The target was an OmpR/PhoB-type domain-containing protein from Vibrionales, possibly a single domain of it: MNTDSYPVIEGERLEQNEVLEVSGKVIELNTKLIRNLENGYVVGTMPLAYRKIILFMNRHRGQLFSVRQLKSIGWEGERVTNSSVIVAISEIRSILGDGLILTITGEGYVFQP

The starting design was a minibinder of 84 residues: QLSKKQIKVLKKILRDFIKLGEASSEDFKSFFKELKKHAKGGDPNFPGVDEDDVEKIFESVKKDYAANNADDDDDDDDEEEELE

The two are predicted to dock like this:
Amino acid sequence: MNTDSYPVIEGERLEQNEVLEVSGKVIELNTKLIRNLENGYVVGTMPLAYRKIILFMNRHRGQLFSVRQLKSIGWEGERVTNSSVIVAISEIRSILGDGLILTITGEGYVFQP
Amino acid sequence: QLSKKQIKVLKKILRDFIKLGEASSEDFKSFFKELKKHAKGGDPNFPGVDEDDVEKIFESVKKDYAANNADDDDDDDDEEEELE
Repeated sequence: MNTDSYPVIEGERLEQNEVLEVSGKVIELNTKLIRNLENGYVVGTMPLAYRKIILFMNRHRGQLFSVRQLKSIGWEGERVTNSSVIVAISEIRSILGDGLILTITGEGYVFQP
Repeated sequence: QLSKKQIKVLKKILRDFIKLGEASSEDFKSFFKELKKHAKGGDPNFPGVDEDDVEKIFESVKKDYAANNADDDDDDDDEEEELE
């Protein structure tokens, strides 16, 4: 196994102030709060693992991530199942809209806003 | 009682399970545990779900997928097509 595929980039870490602005919303690594981009009002929350996943995929827009890779990104060695990842992607889609994350049959997911 | 919207969300999740090769009975049990965790946390997508109902939905999705009804990922069954 080569280290380049494990996880997506070995040693790559999100910045504490990492941010994503998409679908009229602001997602930030350092808070669970989701804010409306235009007025700053809180419109919801997102768990840390989900924020790690979407912020990491945002750094690598258009790249394919397997379920195993996303599990490692979001939970970093916690014992969670592949179901946790698949549900997490569905929840992210529910928050951000269905057209941003693509399921690639047999392979995984791509973030393509 | 699951709404039409909630059933549609569940079907989309279960399609991903199938597309990604995660459709075993062990995967179903794992999925149902995940659903219960979300329901317990008050997630509006997953109110108190009944295992038998979810299993019936899963079997329905597997059957539809095996019939090649899911050969396209663009999901053209928009939630409110009768509005057009």

The site combined a helical face of the target, running from about N82 to S94, with neighbouring strands and loops that included D98, T103 and Y109. From the binder's first helix, D16 formed a salt bridge with target R93, and L20 lay between target I86 and the strands. The second helix met target T81, S83, S84 and V87, and the following loop passed target E91. Every structure and effect reported here came from computational prediction, not measurement.

The first mutant combined I13V and E22K. In the first helix, I13 had touched target S90, while E22, in the loop beyond, had hydrogen-bonded to target N82 and rested against I86. When binding was assessed, the mutant was predicted to bind more strongly than the starting design. V13 reached target I86 and V87 as well as S90, and K22 kept the packing without the hydrogen bond. The smaller valine may have fitted the helical face better, although neither mutation was tested alone. This mutant became the baseline, the best design so far, on which new mutations were made.

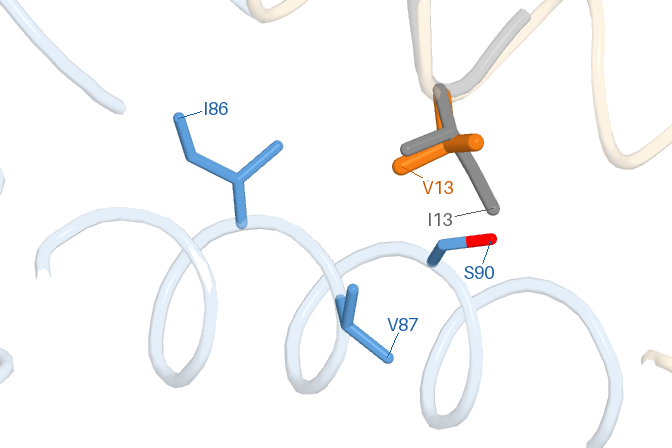
I13V is shown near target I86, V87 and S90, with the old side chain in gray, the new one in orange and target residues in blue. These views use one predicted model apiece and draw its polar contacts as dashes; the description keeps to bonds found in a majority of the models.

F46L and E79D altered two binder loop positions: F46 had lain against target E91, and E79 had no lasting partner. The pair likely made the binder much looser than the baseline, according to the prediction. Neither new residue held a contact, and V13 lost its packing. Leucine perhaps lacked the reach of the aromatic ring.

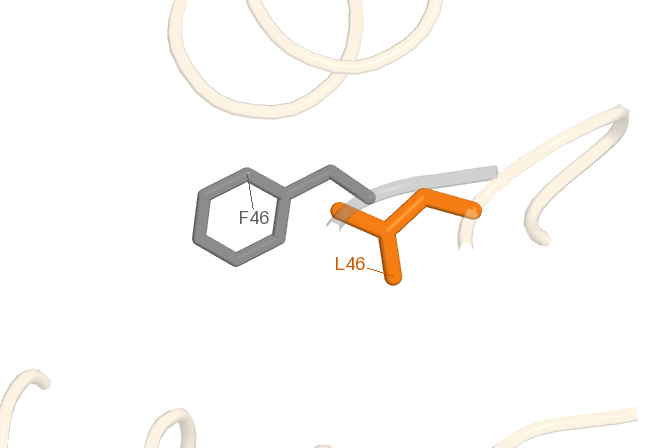
F46L is shown with the old binder laid onto the new pose and no target residue close enough to draw.

V13D and K22R replaced the valine against target I86, V87 and S90 and the lysine against target N82 and I86. Predicted affinity worsened greatly. The binder adopted a different pose, with D13 hydrogen-bonded to target T81, S83 and S84, and R22 paired with target E91. A carboxylate was probably hard to accommodate beside the target's hydrophobic residues, and new polar bonds did not amount to a better interface.

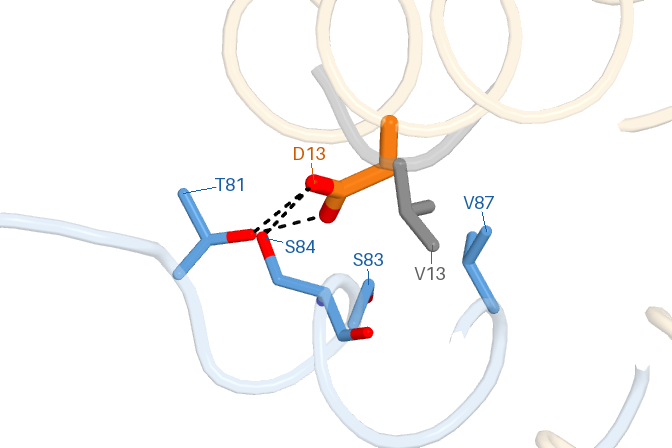
V13D is shown with target T81, S83, S84 and V87, the old binder laid onto the new pose.

F46H changed only the ring that had rested on target E91. This mutant was predicted to bind far less strongly than the baseline. H46 found no stable partner, and V13 parted from target I86 and V87. Together with the leucine mutant, this suggested that the position needed a side chain both large and nonpolar.

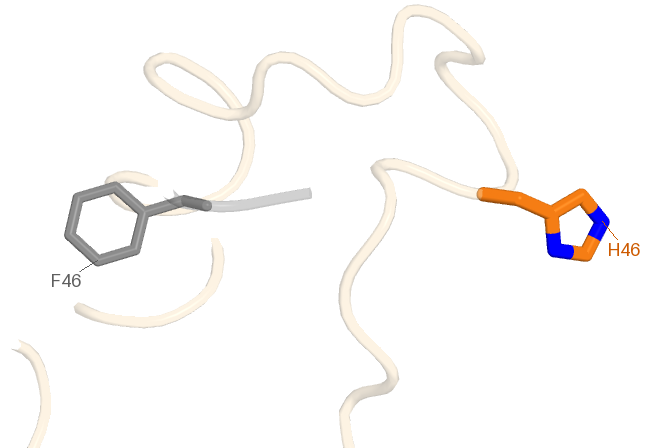
F46H is shown with the old binder laid onto the new pose, without any target residue in drawing range.

L20N was paired with H38Y. L20 had nestled among target I86, T103, G108 and Y109, while H38 had hydrogen-bonded to target Y50 and touched V87 and E91. The mutations were expected to make a much looser binder. The mutant could not be placed reliably on the target, so its contacts were unknown. Loss of leucine's hydrophobic packing was a plausible cause, but the bulkier tyrosine could also have contributed.

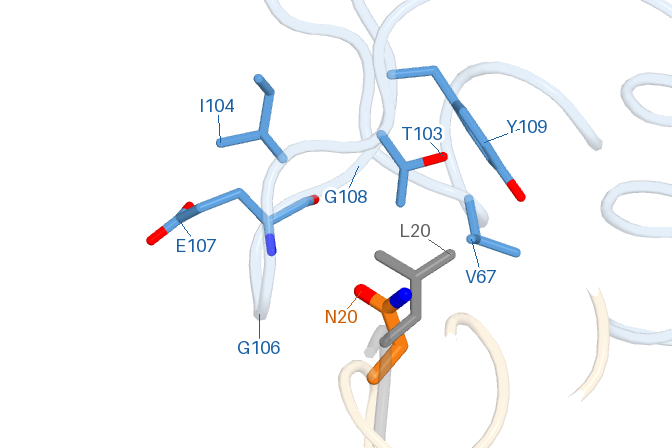
L20N is laid onto the earlier pose, near target V67, T103, G108 and Y109.

In the binder's loops, D43Y replaced an aspartate close to the like charge of target E91, and E82Q replaced a glutamate with no regular contact. Computed affinity fell sharply. Y43 packed against target S90, E91 and S94, but binder N45 lost its hydrogen bond to E91, and V13 lost some packing. The large ring may have disturbed the loop enough to outweigh any relief from repulsion.

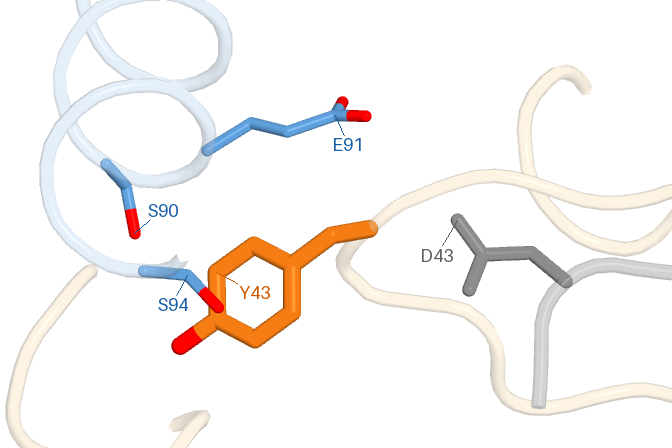
D43Y is shown with target S90, E91 and S94, the old binder laid onto the new pose.

K12R and S30D came next. K12 had formed a salt bridge with target D98, and S30 had hydrogen-bonded to target T81 and S83. The mutant was predicted to bind more strongly than the baseline, and both mutations were carried forward. R12 kept the salt bridge, lay against target R93 and hydrogen-bonded to S90 and S94. D30 simply touched target T81, while binder D27 gained a hydrogen bond to target N82. Arginine's broad guanidinium group, which can serve several partners at once, offered a possible explanation, though its effect was not isolated. V13 lost its packing here too, so that loss alone was unlikely to explain the earlier declines.

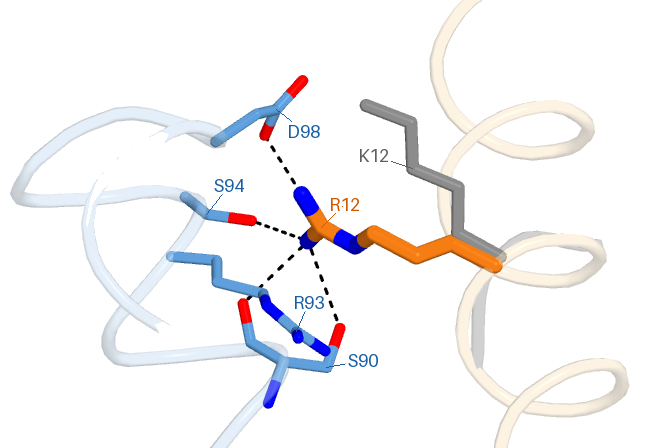
K12R is shown with target S90, R93, S94 and D98.

V9A shortened a side chain that had only grazed target S90 and S94, and N45P replaced one hydrogen-bonded to target E91 and S94. As modelled, the pair made the binder much looser. A9 had no persistent contact, P45 merely rested on target E91, and binder F46 lost its hold there. Proline lacks asparagine's amide and restricts the backbone, so it may have both removed bonds and reshaped the loop.

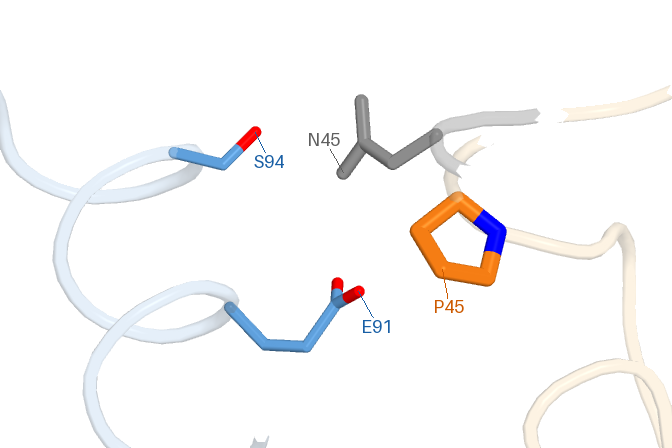
N45P is shown with target E91 and S94.

F31Y and E34F changed the second helix. Both old residues had touched target V87, with the F31 backbone hydrogen-bonded to target S83 and E34 to target S84. Predicted affinity dropped steeply. Y31 stayed against V87, but both hydrogen bonds disappeared and F34 made no lasting contact. This serine-rich patch probably suited a hydrogen-bond acceptor better than an added ring.

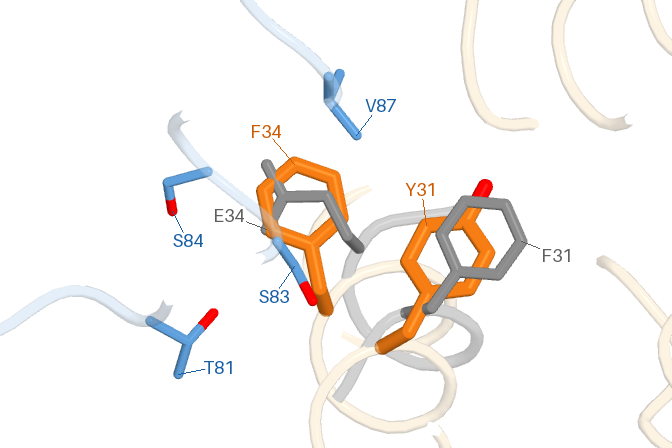
E34F and F31Y are shown with target T81, S83, S84 and V87.

L20K, on its own, replaced the leucine among target I86, T103, G108 and Y109. Binding was computed to be far weaker than for the baseline. No dependable pose emerged. The likely reason was the cost of putting a charge where a hydrophobic side chain had been sheltered from water.

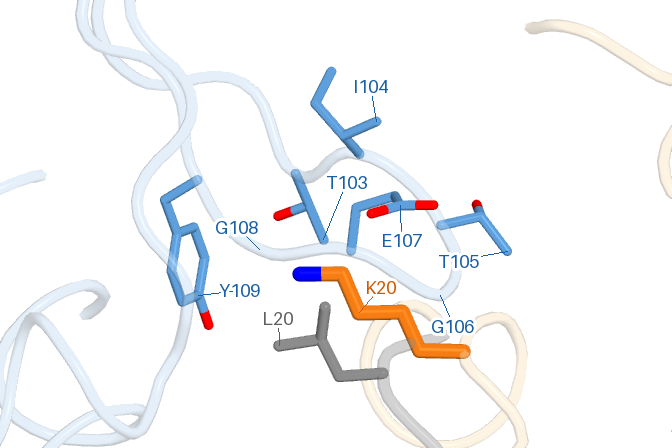
L20K is laid onto the earlier pose, beside target residues T103 through Y109.

K22Y exchanged the loop lysine that had lain along target N82 and I86. It was predicted to make the binder much looser. Y22 touched target V67 and N82 but not I86, and binder D27 lost its hydrogen bond to N82. A rigid ring may have fitted this edge less well than a flexible chain.

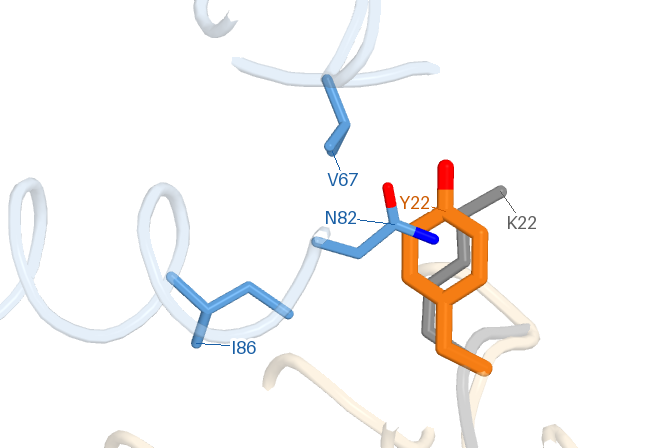
K22Y is shown with target V67, N82 and I86.

K19S accompanied L20M. K19 had packed against target T103 and T105 and shared a backbone hydrogen bond with G106, while L20 had touched target I86, T103, G108 and Y109. Modelled affinity worsened greatly. S19 kept the backbone bond and T105, whereas M20 exchanged I86 and T103 for target V67, G106 and E107. Binder K22, D27 and F31 also lost contacts on the helical face. Hydrophobicity alone may therefore have been insufficient at position 20, with leucine's branched shape also mattering.

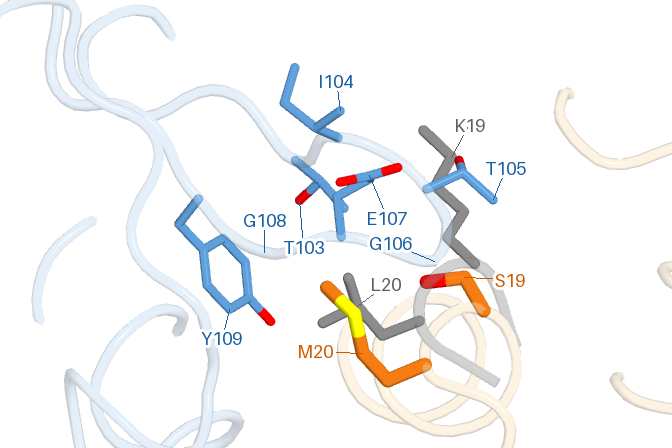
L20M and K19S are shown with target residues T103 through Y109.

D27Y and E34L replaced acidic residues that had hydrogen-bonded to target N82 and S84, respectively. The mutant was expected to bind much less strongly than the baseline. Y27 packed against N82 and made a backbone hydrogen bond to target S83, and L34 touched only S83. As with E34F, loss of the S84 bond was a possible cause, but position 34 had changed alongside another both times.

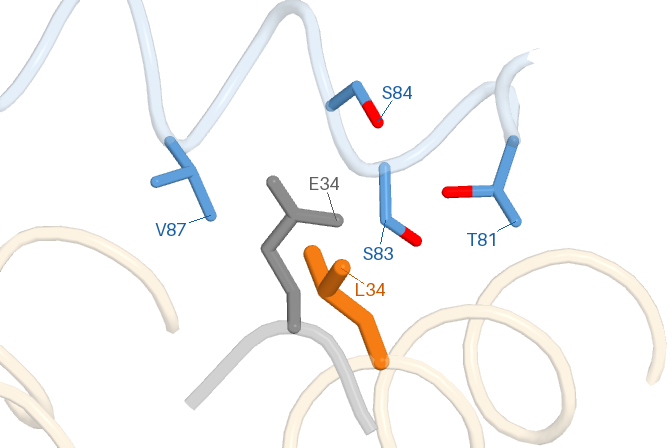
E34L is shown with target T81, S83, S84 and V87.

F17H altered a first-helix ring that had rested against target S83 and I86. By prediction it made the binder tighter, and it joined the baseline. H17 preserved both contacts and added a hydrogen bond to S83. Binder F31 and E34 also settled against that serine, although D27 lost its bond to target N82. Histidine apparently suited a partly polar surface by combining a flat ring with a partner for the hydroxyl.

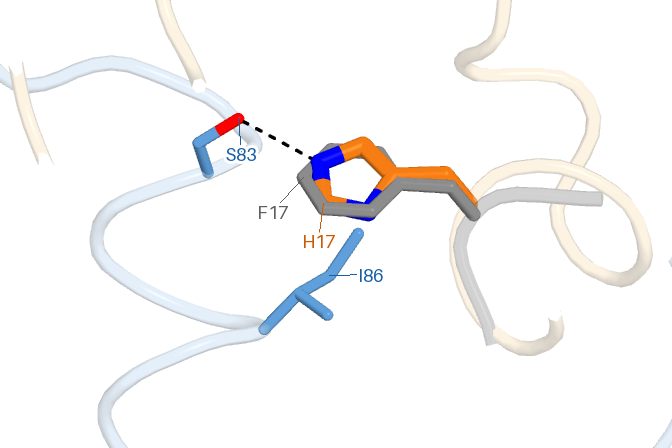
F17H is shown with target S83 and I86.

D16I and L20R were made together. D16 had paired with target R93 and hydrogen-bonded to T103 and Y109, two residues that binder L20 also touched. Predicted affinity fell far below the baseline. No reliable arrangement of the complex was found. Arginine presumably met the same difficulty as lysine at position 20, so the separate cost of losing the aspartate remained unknown.

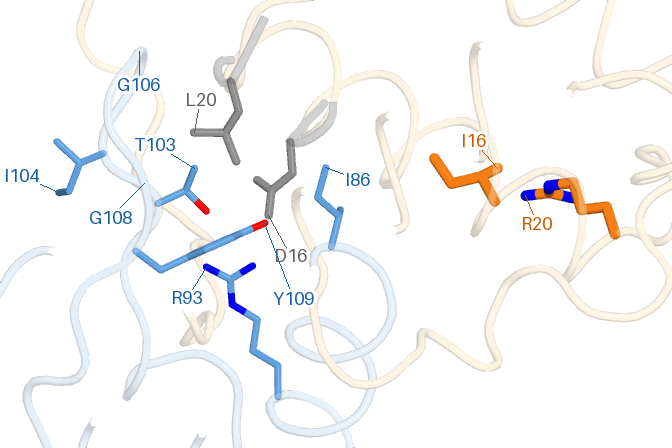
L20R and D16I are laid onto the earlier pose, near target I86, R93, T103 and Y109.

D72A removed a charge from the binder's acidic tail, at a position with no consistent target contact. The mutant was predicted to bind about as strongly as the baseline and was not retained. A72 likewise had no partner, which probably explained the indifference. Binder D27 regained its bond to target N82 without evident benefit.

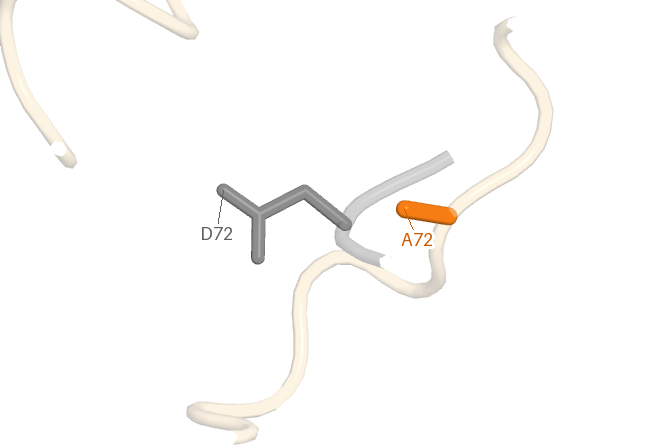
D72A is shown with no target residue near enough to draw.

V9T and K19A changed a valine that had brushed target S90 and the lysine against target T103 and T105. The pair was computed to leave the binder neither appreciably tighter nor looser, and the baseline stood. T9 still brushed S90, and A19 lost the side-chain packing but kept the backbone bond to target G106. Position 19 thus seemed to act mainly through its backbone, which made L20M the likelier cause of the decline seen with K19S.

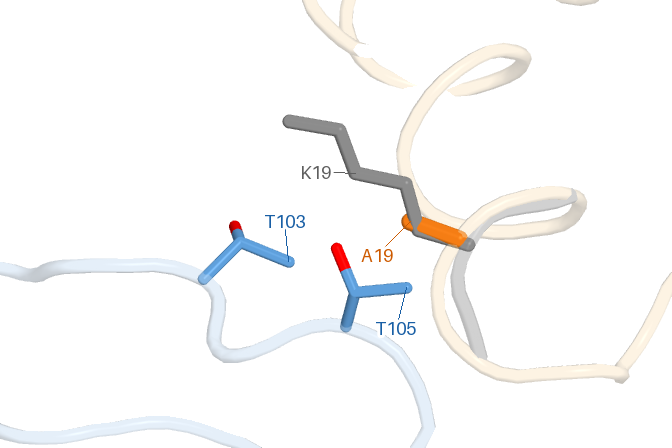
K19A is shown with target T103 and T105.

The best design carried K12R, I13V, F17H, E22K and S30D, and was predicted to bind far more strongly than the starting design: QLSKKQIKVLKRVLRDHIKLGKASSEDFKDFFKELKKHAKGGDPNFPGVDEDDVEKIFESVKKDYAANNADDDDDDDDEEEELE

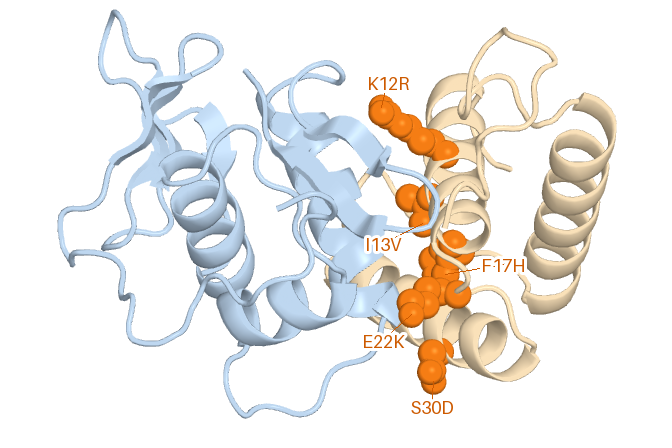
The final complex is shown with the target in pale blue, the binder in pale orange and side chains that differ from the start as orange spheres.

For this target, the predictions favored a first helix with leucine at position 20, lodged between target I86 and the strands, and histidine at 17, bonded to target S83. Aspartate at 16 linked target R93, T103 and Y109, though it was never changed alone. Arginine at 12, paired with target D98, was favored together with aspartate at 30, as was a flexible lysine at 22 together with valine at 13. Further along the binder, the preferred design kept F31 against target V87, E34 bonded to target S84, and N45 and F46 at target E91. The side chains at binder positions 9, 19 and 72 appeared more forgiving.

The predictions most clearly disfavored lysine at 20, tyrosine at 22 and histidine at 46. Paired mutations also argued against other replacements of L20 or F46, aspartate at 13, hydrophobic residues at 34, a bulky ring at 43 and proline at 45. In general, they favored modest substitutions that preserved the key hydrophobic contacts while offering hydrogen bonds to the target's serines.